Antibody side chains at the surface of BBRPI

The target, BBRPI from Eubacteriales, possibly one domain of the full protein: MNNDNRGTISQQGNIMRIDNALVEEVSAPNRATGYLLVSYAVLKPKGMTSIQLLRLNIGRNTVILNSFGLSMCLCDIRKGMWIDSLFSPIMTRSIPPQSSAFLIVARRELKSSVSVTTDRIAMVDVNNNFLYTGNPNNINSQIRFALSNSTTISDRNGNPVSLRSLRPGQMVRVTHANFQTASIPPQTTAFHVQLL

The starting binder, an antibody Fv: VH: QVQLVESGAEVKKPGSSVKVSCKASGGIFKYYDFSWVRQAPGRGLEWMGRFSLEYGTANYAQNFPGRVTITADKSTSTVYMELRSLTSDDTAVYYCARSQSDGAMYVWGQGTMVTVSS VL: AIRMTQSPSTLSASVGDRVTITCRASQTIDTDLAWYQQKPGKAPKLLIYDATKVLSGVPSRFSGSGSGTEFTLTISSLQPDDFATYYCQQGYDEDELTFGQGTRLEIK

This is the structural model for those sequences.
């Protein structure tokens, strides 16, 4: 019997989001494609919750990370693991509904060793592979994200794009390390950048 | 795919009780909400109550005060509806149905005919 | 309890006709309305949930509209398989779900 810390579905721009969904079933016929059947919470009047199911379809462009932000095989996800996901607002009218996942972050515990920042792009430094979020006129509001060759960037449709395609003022959700340098602005490592 | 199989038809005398079973297969039973709905011959659909497996709680229609009990057995994936103090007005087909948080009933059993006659 | 009133009670129509069945709730139920089809001797079958969402596998000629207190089921081009009784049902009050009285759709 599971203690229900399951999250609810929300929308950020044209992207659907769930944190702390519970994996109920995995179909991994190969390393890159398949689906996850997950359960999440729907808040009801009078403070009750209802547990609902969602099928997240995994395609070739779906980014799958572990709790440390490293790439992970769909084949390593198991029933009973917890996930965060970004997915398409276009859903089937089946029961349960199905959608295409853009990002899966999987972990064995509820707590995550990754962090999330949602903010506007302040500046893009293609030459040094940095992405700055926050107010471009207030360095104390900013975070500098170092991108590695493992960092993924997805557009609103879940298609991979390059750092050079990003522009100041765009809204992004950055999945990143939960450590930051003491510098101004603080620096951390980006694992995934999702255009909203 | 969820399937619901109900127990067989019953003939009962007035004043007795009946207990209908509804066995679920497929899906994830512990997250289901189940409703019981009855239909007298030639009449419309009448909701009797529902049971939430997640919370282990039931809600009953006000038209059946104290006469209906809905229970579940997770080990056998079976939901039960017991109707007590039967009268001839209780002659009907009794359906179990799986519902969602919006109250829609998207999987139905085939129904159990209960006939109450002396 | 929230009363659900369907109209008409009986509707005669021919194959190919566009038919409309309405359902009125005694108070707002937002979009928590479902439509069912029932053929004689069979269990009801869900067609539409959340007022407008046609369930996968239901023919595209079925559509639903409405919110609040007024709801409509439409069959754009009636087929022989569509002659049945149709029920609306509110799920807004989870403590007392209620059905409309039914609309019987007959061959003219």
């Amino acid at each position: 019997m599971n203690n229900d810390n399951r999250g609810t579905i929300s929308q950020q721009g044209n992207i659907m989001r769930i944190d702390n969904a519970l994996v109920e079933e995995v179909s991994a016929p190969n390393r890159a494609t398949g689906y996850l059947l997950v359960s999440y919470a729907v808040l009801k009047p009078k403070g009750m919750t209802s547990i609902q199911l969602l099928r997240l379809n995994i395609g070739r462009n779906t980014v799958i990370l572990n709790s440390f932000g490293l790439s992970m095989c769909l084949c390593d996800i198991r029933k009973g693991m917890w996930i965060d996901s970004l997915f398409s607002p276009i859903m089937t009218r089946s029961i349960p509904p199905q959608s295409s996942a853009f990002l899966i972050v999987a972990r064995r515990e509820l707590k995550s060793s990754v962090s999330v920042t949602t903010d506007r792009i302040a500046m893009v430094d293609v030459n040094n592979n940095f992405l700055y979020t926050g107010n471009p006129n207030n360095i104390n509001s900013q975070i500098r994200f170092a991108l590695s060759n493992s960092t993924t960037i997805s557009d609103r449709n879940g298609n991979p794009v390059s750092l050079r395609s990003l522009r100041p003022g765009q809204m992004v959700r950055v999945t990143h390390a939960n450590f930051q340098t003491a510098s101004i602005p603080p620096q951390t490592t980006a694992f995934h950048v999702q255009l909203l | 795919q969820v399937q619901l199989v109900e127990s067989g038809a019953e003939v009962k005398k007035p004043g007795s009780s009946v207990k209908v079973s509804c066995k679920a297969s497929g899906g994830i039973f512990k997250y289901y909400d189940f409703s019981w709905v009855r239909q007298a011959p030639g009449r419309g659909l009448e909701w009797m109550g529902r049971f939430s497996l997640e919370y282990g709680t039931a809600n009953y229609a006000q038209n059946f005060p104290g006469r209906v009990t809905i229970t579940a057995d997770k080990s056998t994936s079976t939901v039960y509806m017991e109707l007590r103090s039967l009268t001839s007005d209780d002659t009907a087909v009794y359906y179990c149905a799986r519902s969602q948080s919006d109250g829609a009933m998207y999987v139905w059993g085939q129904g159990t005919m209960v006939t109450v006659s002396s | 309890a929230i009363r659900m009133t369907q109209s008409p009670s009986t509707l005669s129509a021919s194959v190919g006709d566009r038919v409309t069945i309405t359902c009125r709730a005694s108070q707002t139920i937002d979009t928590d309305l479902a439509w069912y089809q029932q053929k004689p001797g069979k269990a009801p079958k869900l067609l539409i949930y959340d007022a407008t969402k046609v369930l996968s596998g239901v023919p595209s000629r079925f559509s639903g509209s409405g919110s609040g207190t007024e709801f409509t089921l439409t069959i754009s081009s009636l087929q022989p398989d569509d002659f049945a009784t149709y029920y609306c049902q509110q799920g807004y009050d989870e403590d007392e779900l209620t059905f409309g009285q039914g609309t019987r759709l007959e061959i003219k």

The site combined strand residues of the target, including Glu24, Lys44 and the stretch from Met48 to Leu53, with loop residues at Arg6 and from Thr92 to Pro96. Binder residues are marked VH or VL throughout, and numbering is sequential along each chain.

Every structure and binding outcome here was predicted by computer, and none was measured. In each round a script made one or more swaps in the best design so far, called the reference, and the variant was compared with it.

Round one introduced VH Y32W + F34Y + E54T + S101D, and the modelled interface improved. VH Tyr32 had made no lasting contact, whereas tryptophan reached the target's hydrophobic Leu53 and Ile95. VH Ser101 had lain against the target's Lys44 and hydrogen-bonded to Gln52. Aspartate kept those contacts, adding a salt bridge to Lys44 and a hydrogen bond to Ser50. Threonine at VH 54 removed a negative charge near the target's Asp4, though it only grazed Ile51, and VH 34 stayed out of contact. Burial, charge pairing and relief of repulsion could all have helped, so no single swap earned the credit. This variant became the reference.

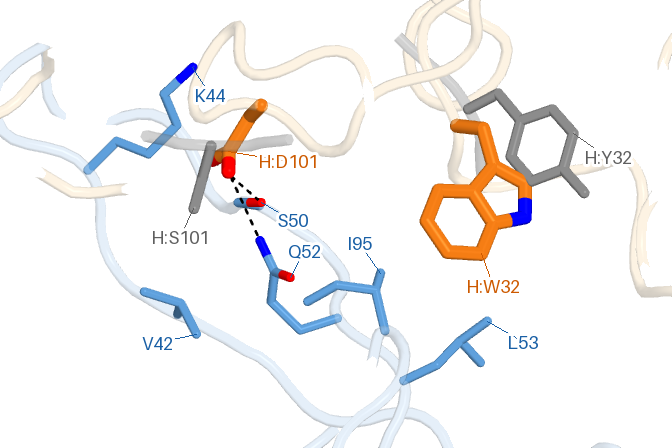
VH S101D and Y32W near the target's Lys44, Ser50, Gln52, Leu53 and Ile95, with old side chains in gray, new ones in orange and target residues in blue. Throughout, dashed lines are the polar contacts of just the one model drawn; the text follows the consensus of the predictions, so the two can differ.

In round two, VH K30Y + D101G together with VL L55E + E94P was predicted to be severely damaging. The variant could not be placed reliably on the target. VH Asp101 and VL Glu94 had both formed salt bridges with the target's Lys44, and neither glycine nor proline carries a charge. Losing both partners was a plausible cause, although the swaps at the lightly engaged VH Lys30 and VL Leu55 may also have mattered.

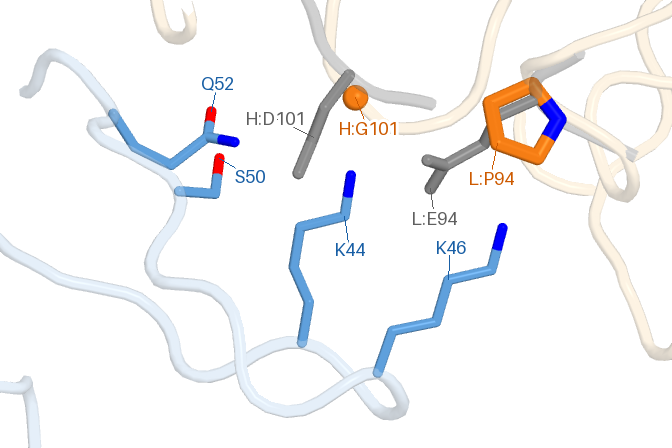
VH D101G and VL E94P, laid onto the reference pose, beside the target's Lys44, Lys46, Ser50 and Gln52.

Round three tried VH D101K alone, and predicted affinity was lower. Lysine still rested against the target's Ser50, but the salt bridge to Lys44 and the hydrogen bonds to Ser50 and Gln52 were gone. VH Gln100 also lost its contact with the target's Ile95. A positive side chain probably fitted poorly beside another lysine, and aspartate was retained.

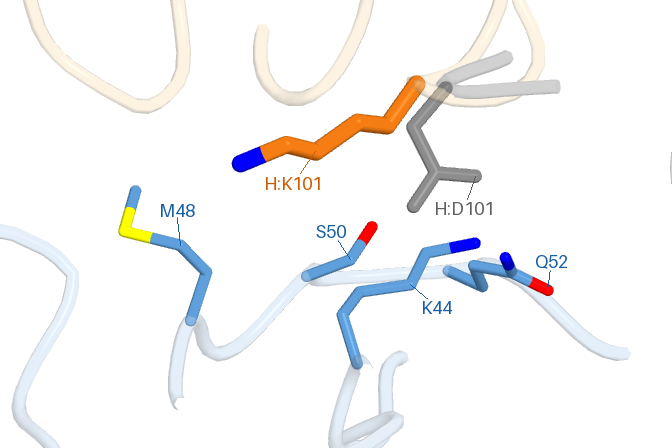
VH D101K among the target's Lys44, Met48, Ser50 and Gln52.

With VH D101P and VL Y49Q + S56R + E94R in round four, the modelled interface deteriorated sharply. No trustworthy pose emerged. Both acidic partners of the target's Lys44 were again removed, one now replaced by a positive charge. Another arginine arrived at VL 56, whose backbone had bonded to the target's Arg93, while VL 49 lost its ring near that same loop. Charge repulsion was a reasonable suspect, but the swaps could not be separated.

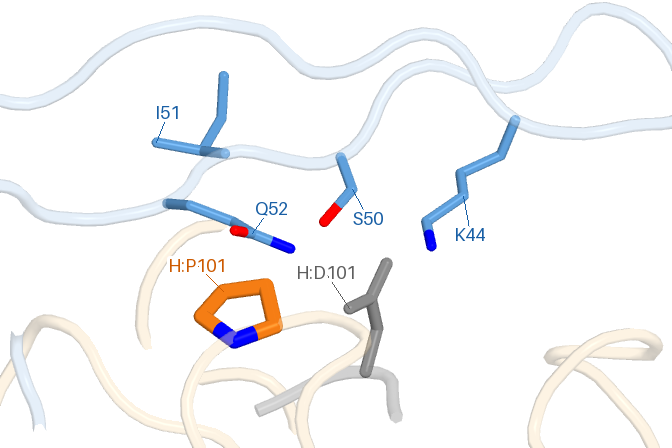
VH D101P with the target's Lys44, Ser50, Ile51 and Gln52.

Round five paired VH K30Y + W32V, and predicted binding was greatly reduced. The binder's position became uncertain. VH Lys30 had only brushed the target's Glu24, while VH Trp32 had spanned Leu53 and Ile95. Valine is hydrophobic too, but may have been too short to cover that patch. K30Y had also been present in round two, however, and could not be ruled out.

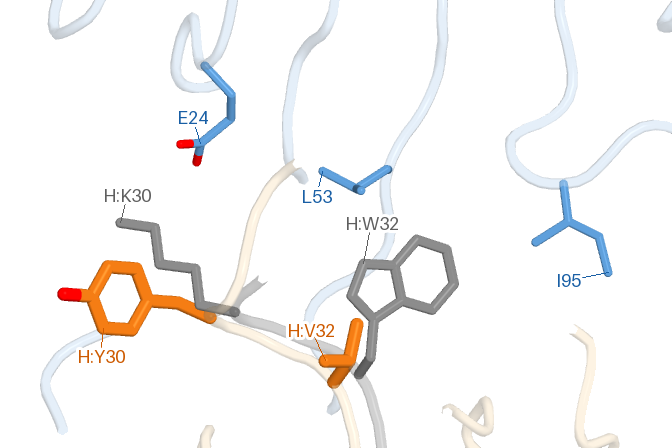
VH W32V and K30Y near the target's Glu24, Leu53 and Ile95.

VH Y106V, in round six, was predicted to be tolerated, with little change either way. Valine leaned on the target's Ile95 as tyrosine had, and VL Tyr49 settled against that residue too. Evidently the contact did not require an aromatic ring. The reference kept its tyrosine.

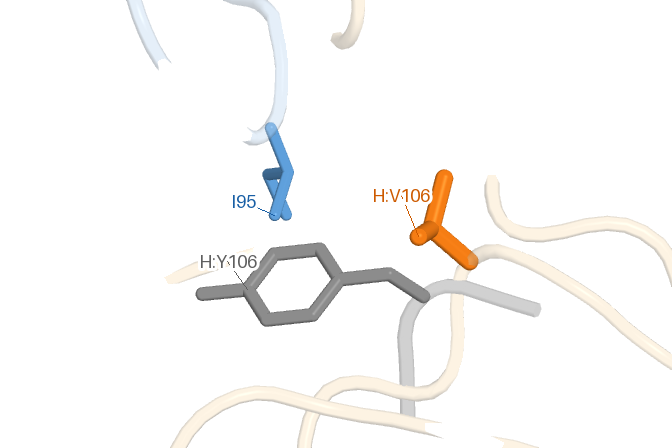
VH Y106V next to the target's Ile95.

Round seven made VH Y106P, and predicted affinity fell. Proline still touched the target's Ile95, and VL Leu55 gained a contact there, while VH Ile28 lost one with the target's Glu24. These shifts did not clearly explain the decline. Proline restricts the backbone and lacks an amide hydrogen, so it may have disturbed the shape of CDR-H3. It was not kept.

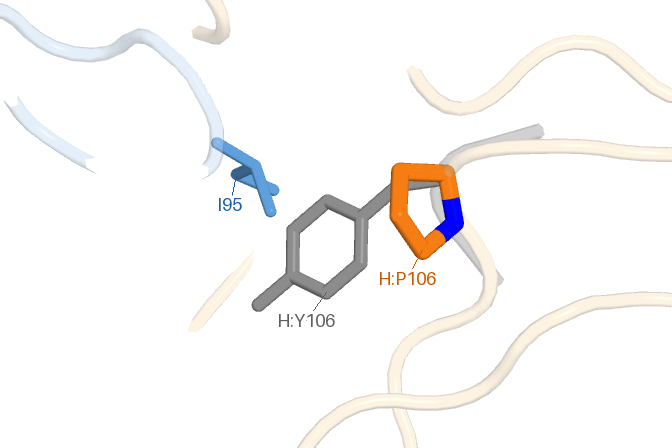
VH Y106P beside the target's Ile95.

After VL E94D in round eight, predicted binding was essentially unchanged. Aspartate formed the same salt bridge to the target's Lys44 as the longer glutamate. A flexible lysine could presumably accommodate either length, and the reference stayed as it was.

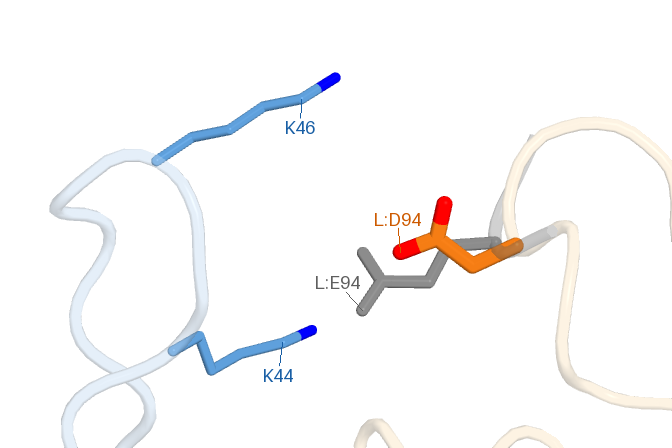
VL E94D with the target's Lys44 and Lys46.

Round nine combined VH Y55F + D101L with VL Y49D + V54D, and the modelled interface deteriorated badly. There was no dependable pose to inspect. VH Tyr55 had rested on the target's Met48 and hydrogen-bonded to the backbone of Thr49, and phenylalanine lacks its hydroxyl. Leucine at VH 101 could offer neither a salt bridge nor side-chain hydrogen bonds. The new VL aspartates replaced residues that had skimmed the target's Arg93, but any attraction there did not rescue the combination.

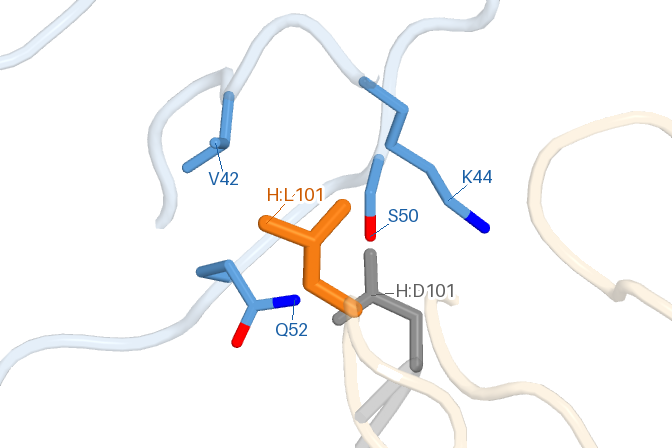
VH D101L near the target's Val42, Lys44, Ser50 and Gln52.

In round ten, VH Y106W was predicted to be advantageous. Where tyrosine had met only the target's Ile95, the larger indole lay along Arg93, Ser94 and Ile95. VL Tyr49 gained contact with the target's Arg93, and VL Ser56 added a hydrogen bond to that arginine's backbone while easing away from Ser94. Broader coverage of the loop was the likely benefit of this isolated swap, which entered the reference.

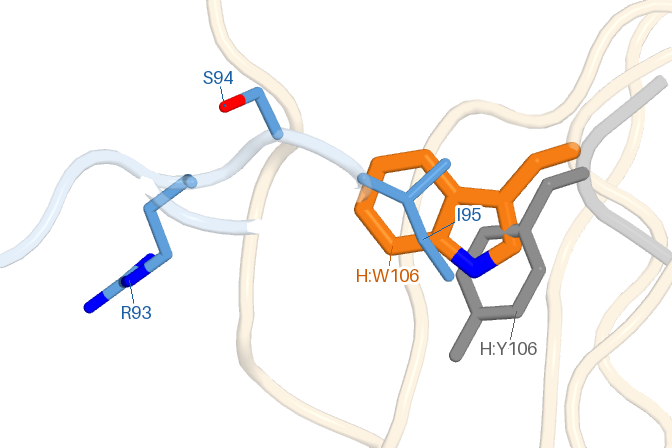
VH Y106W alongside the target's Arg93, Ser94 and Ile95.

Round eleven tested VL Y49R, and predicted affinity was far lower. This framework tyrosine had lain against the target's Arg93, whereas arginine made only a glancing contact with Ile95. The backbone-to-backbone hydrogen bond between VL Ser56 and the target's Arg93 disappeared as well. Replacing a ring with a positive charge probably pushed the loop away, and the swap was dropped.

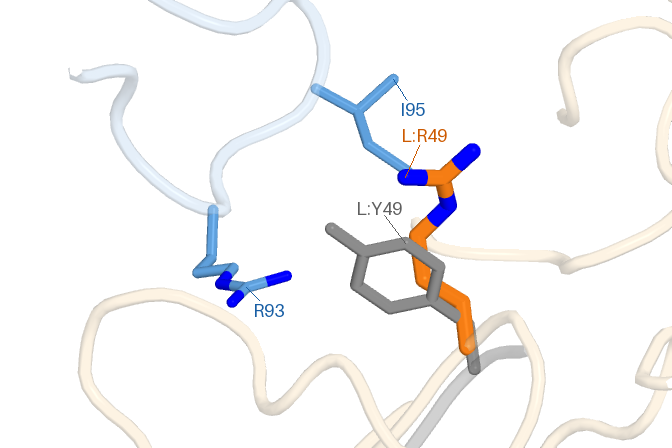
VL Y49R near the target's Arg93 and Ile95.

VH Y31E + D101E, in round twelve, greatly reduced predicted binding. The complex could not be modelled with confidence. VH Tyr31 had hydrogen-bonded to the target's Arg6 and Glu24 while covering Ser39, Ile51 and Leu53. Glutamate would surrender that broad ring and bring a like charge toward Glu24. At VH 101 the charge survived, but a longer side chain might have missed the geometry needed for the target's Lys44 and Ser50.

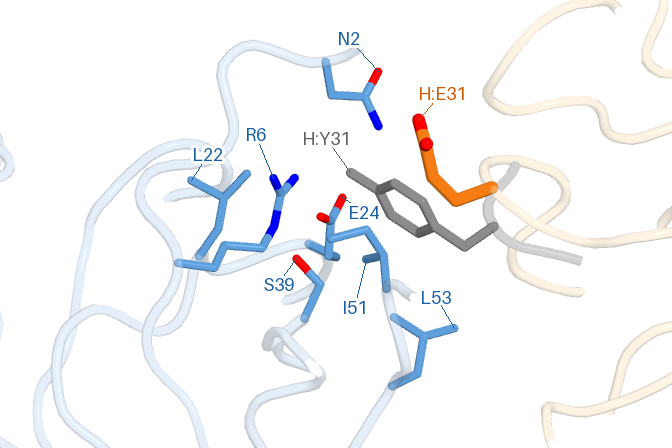
VH Y31E, laid onto the reference pose, among the target's Arg6, Glu24, Ser39, Ile51 and Leu53.

Round thirteen used VH Y31I + D101E, and the pair was predicted to be heavily damaging. Again no reliable pose was found. Isoleucine offered hydrophobic surface, but could not reproduce the hydrogen bonds from VH Tyr31 to the target's Arg6 and Glu24. That suggested a need for both ring and hydroxyl, although D101E, shared with the previous round, could also have explained both results.

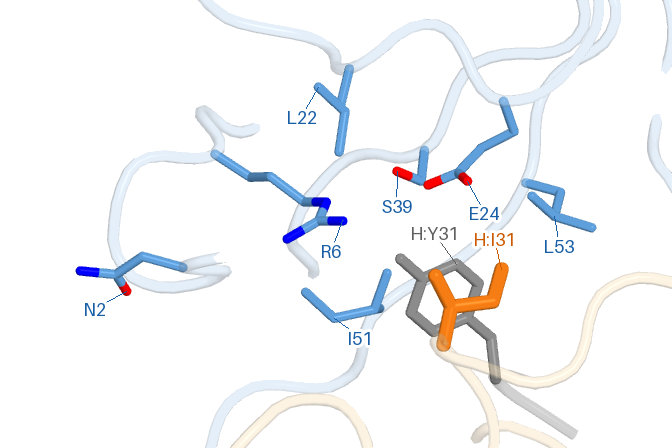
VH Y31I with the target's Arg6, Glu24, Ser39, Ile51 and Leu53.

With VH T54Q + W106H in round fourteen, predicted binding improved. VH Thr54 had hardly reached the target, while the longer glutamine lay against Ser50 and Ile51 and hydrogen-bonded to the Ile51 backbone. Histidine at VH 106 kept only the contact with the target's Ile95. Around it, VH Trp32 gained the target's Pro96, VL Leu55 gained Ile95 and VL Ser56 regained Ser94, while VH Ile28 left Leu53 and VL Tyr49 left Arg93. The new hydrogen bond and the resettled loop may both have contributed, since neither swap was tested alone. Both went into the reference.

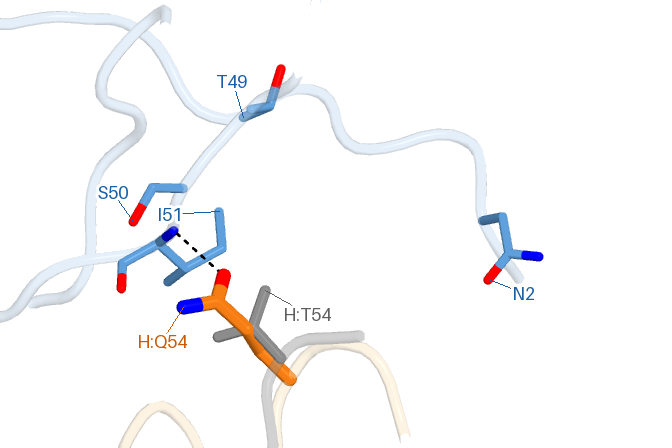
VH T54Q near the target's Asn2, Thr49, Ser50 and Ile51.

Round fifteen brought VL Y49H + S56E, and predicted affinity stayed about level. Histidine preserved the tyrosine's contact with the target's Ile95. Glutamate kept the backbone-to-backbone bond to Arg93 and lay against Arg93 and Ser94, but formed no salt bridge. The backbones of VL Val54 and Leu55 gained hydrogen bonds to the target's Arg93, while VL Lys53 lost touch with it. These changes apparently balanced out, and the reference was retained.

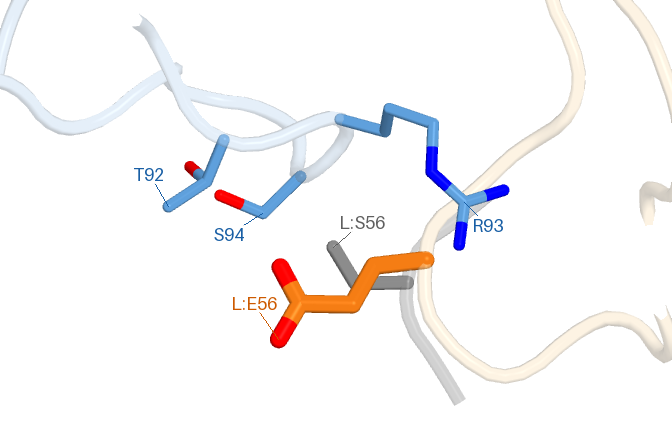
VL S56E beside the target's Thr92, Arg93 and Ser94.

The best design overall came from round fourteen and carried VH Y32W + F34Y + E54Q + S101D + Y106H, with VL unchanged. Its predicted binding was far better than that of the starting Fv, although the modelled interface was only moderately confident.

The final sequences: VH: QVQLVESGAEVKKPGSSVKVSCKASGGIFKYWDYSWVRQAPGRGLEWMGRFSLQYGTANYAQNFPGRVTITADKSTSTVYMELRSLTSDDTAVYYCARSQDDGAMHVWGQGTMVTVSS VL: AIRMTQSPSTLSASVGDRVTITCRASQTIDTDLAWYQQKPGKAPKLLIYDATKVLSGVPSRFSGSGSGTEFTLTISSLQPDDFATYYCQQGYDEDELTFGQGTRLEIK

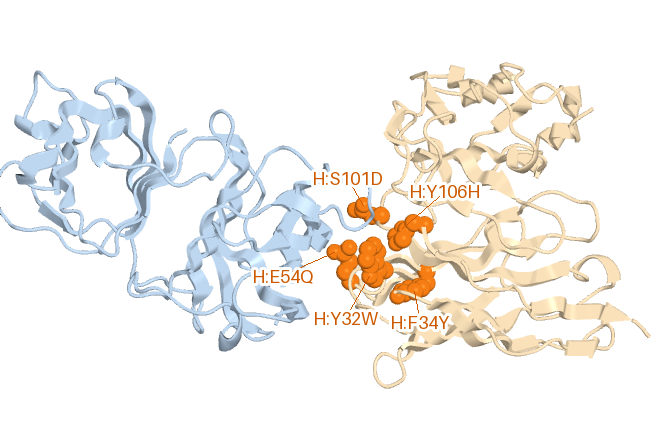
The whole final complex, with the target in pale blue, the binder in pale orange and side chains that differ from the start as orange spheres.

Taken together, the predictions favored acidic partners for the target's Lys44: aspartate at VH 101, and either glutamate or aspartate at VL 94. Along the target's strands they favored tyrosine at VH 31, reaching Arg6 and Glu24, tryptophan at VH 32, spanning Leu53 and the Ile95 loop, and glutamine and tyrosine at VH 54 and 55, bonding to the target's backbone. Support for those four came only from contacts and combined swaps.

Around the target's Arg93 to Ile95, the predictions favored a ring at VL 49 and an intact backbone bond from VL 56. VH 106 accepted several side chains against Ile95, with tryptophan beneficial alone and histidine successful alongside VH Gln54. The clearest things to avoid were lysine at VH 101, arginine at VL 49 and proline at VH 106, each predicted to weaken binding on its own.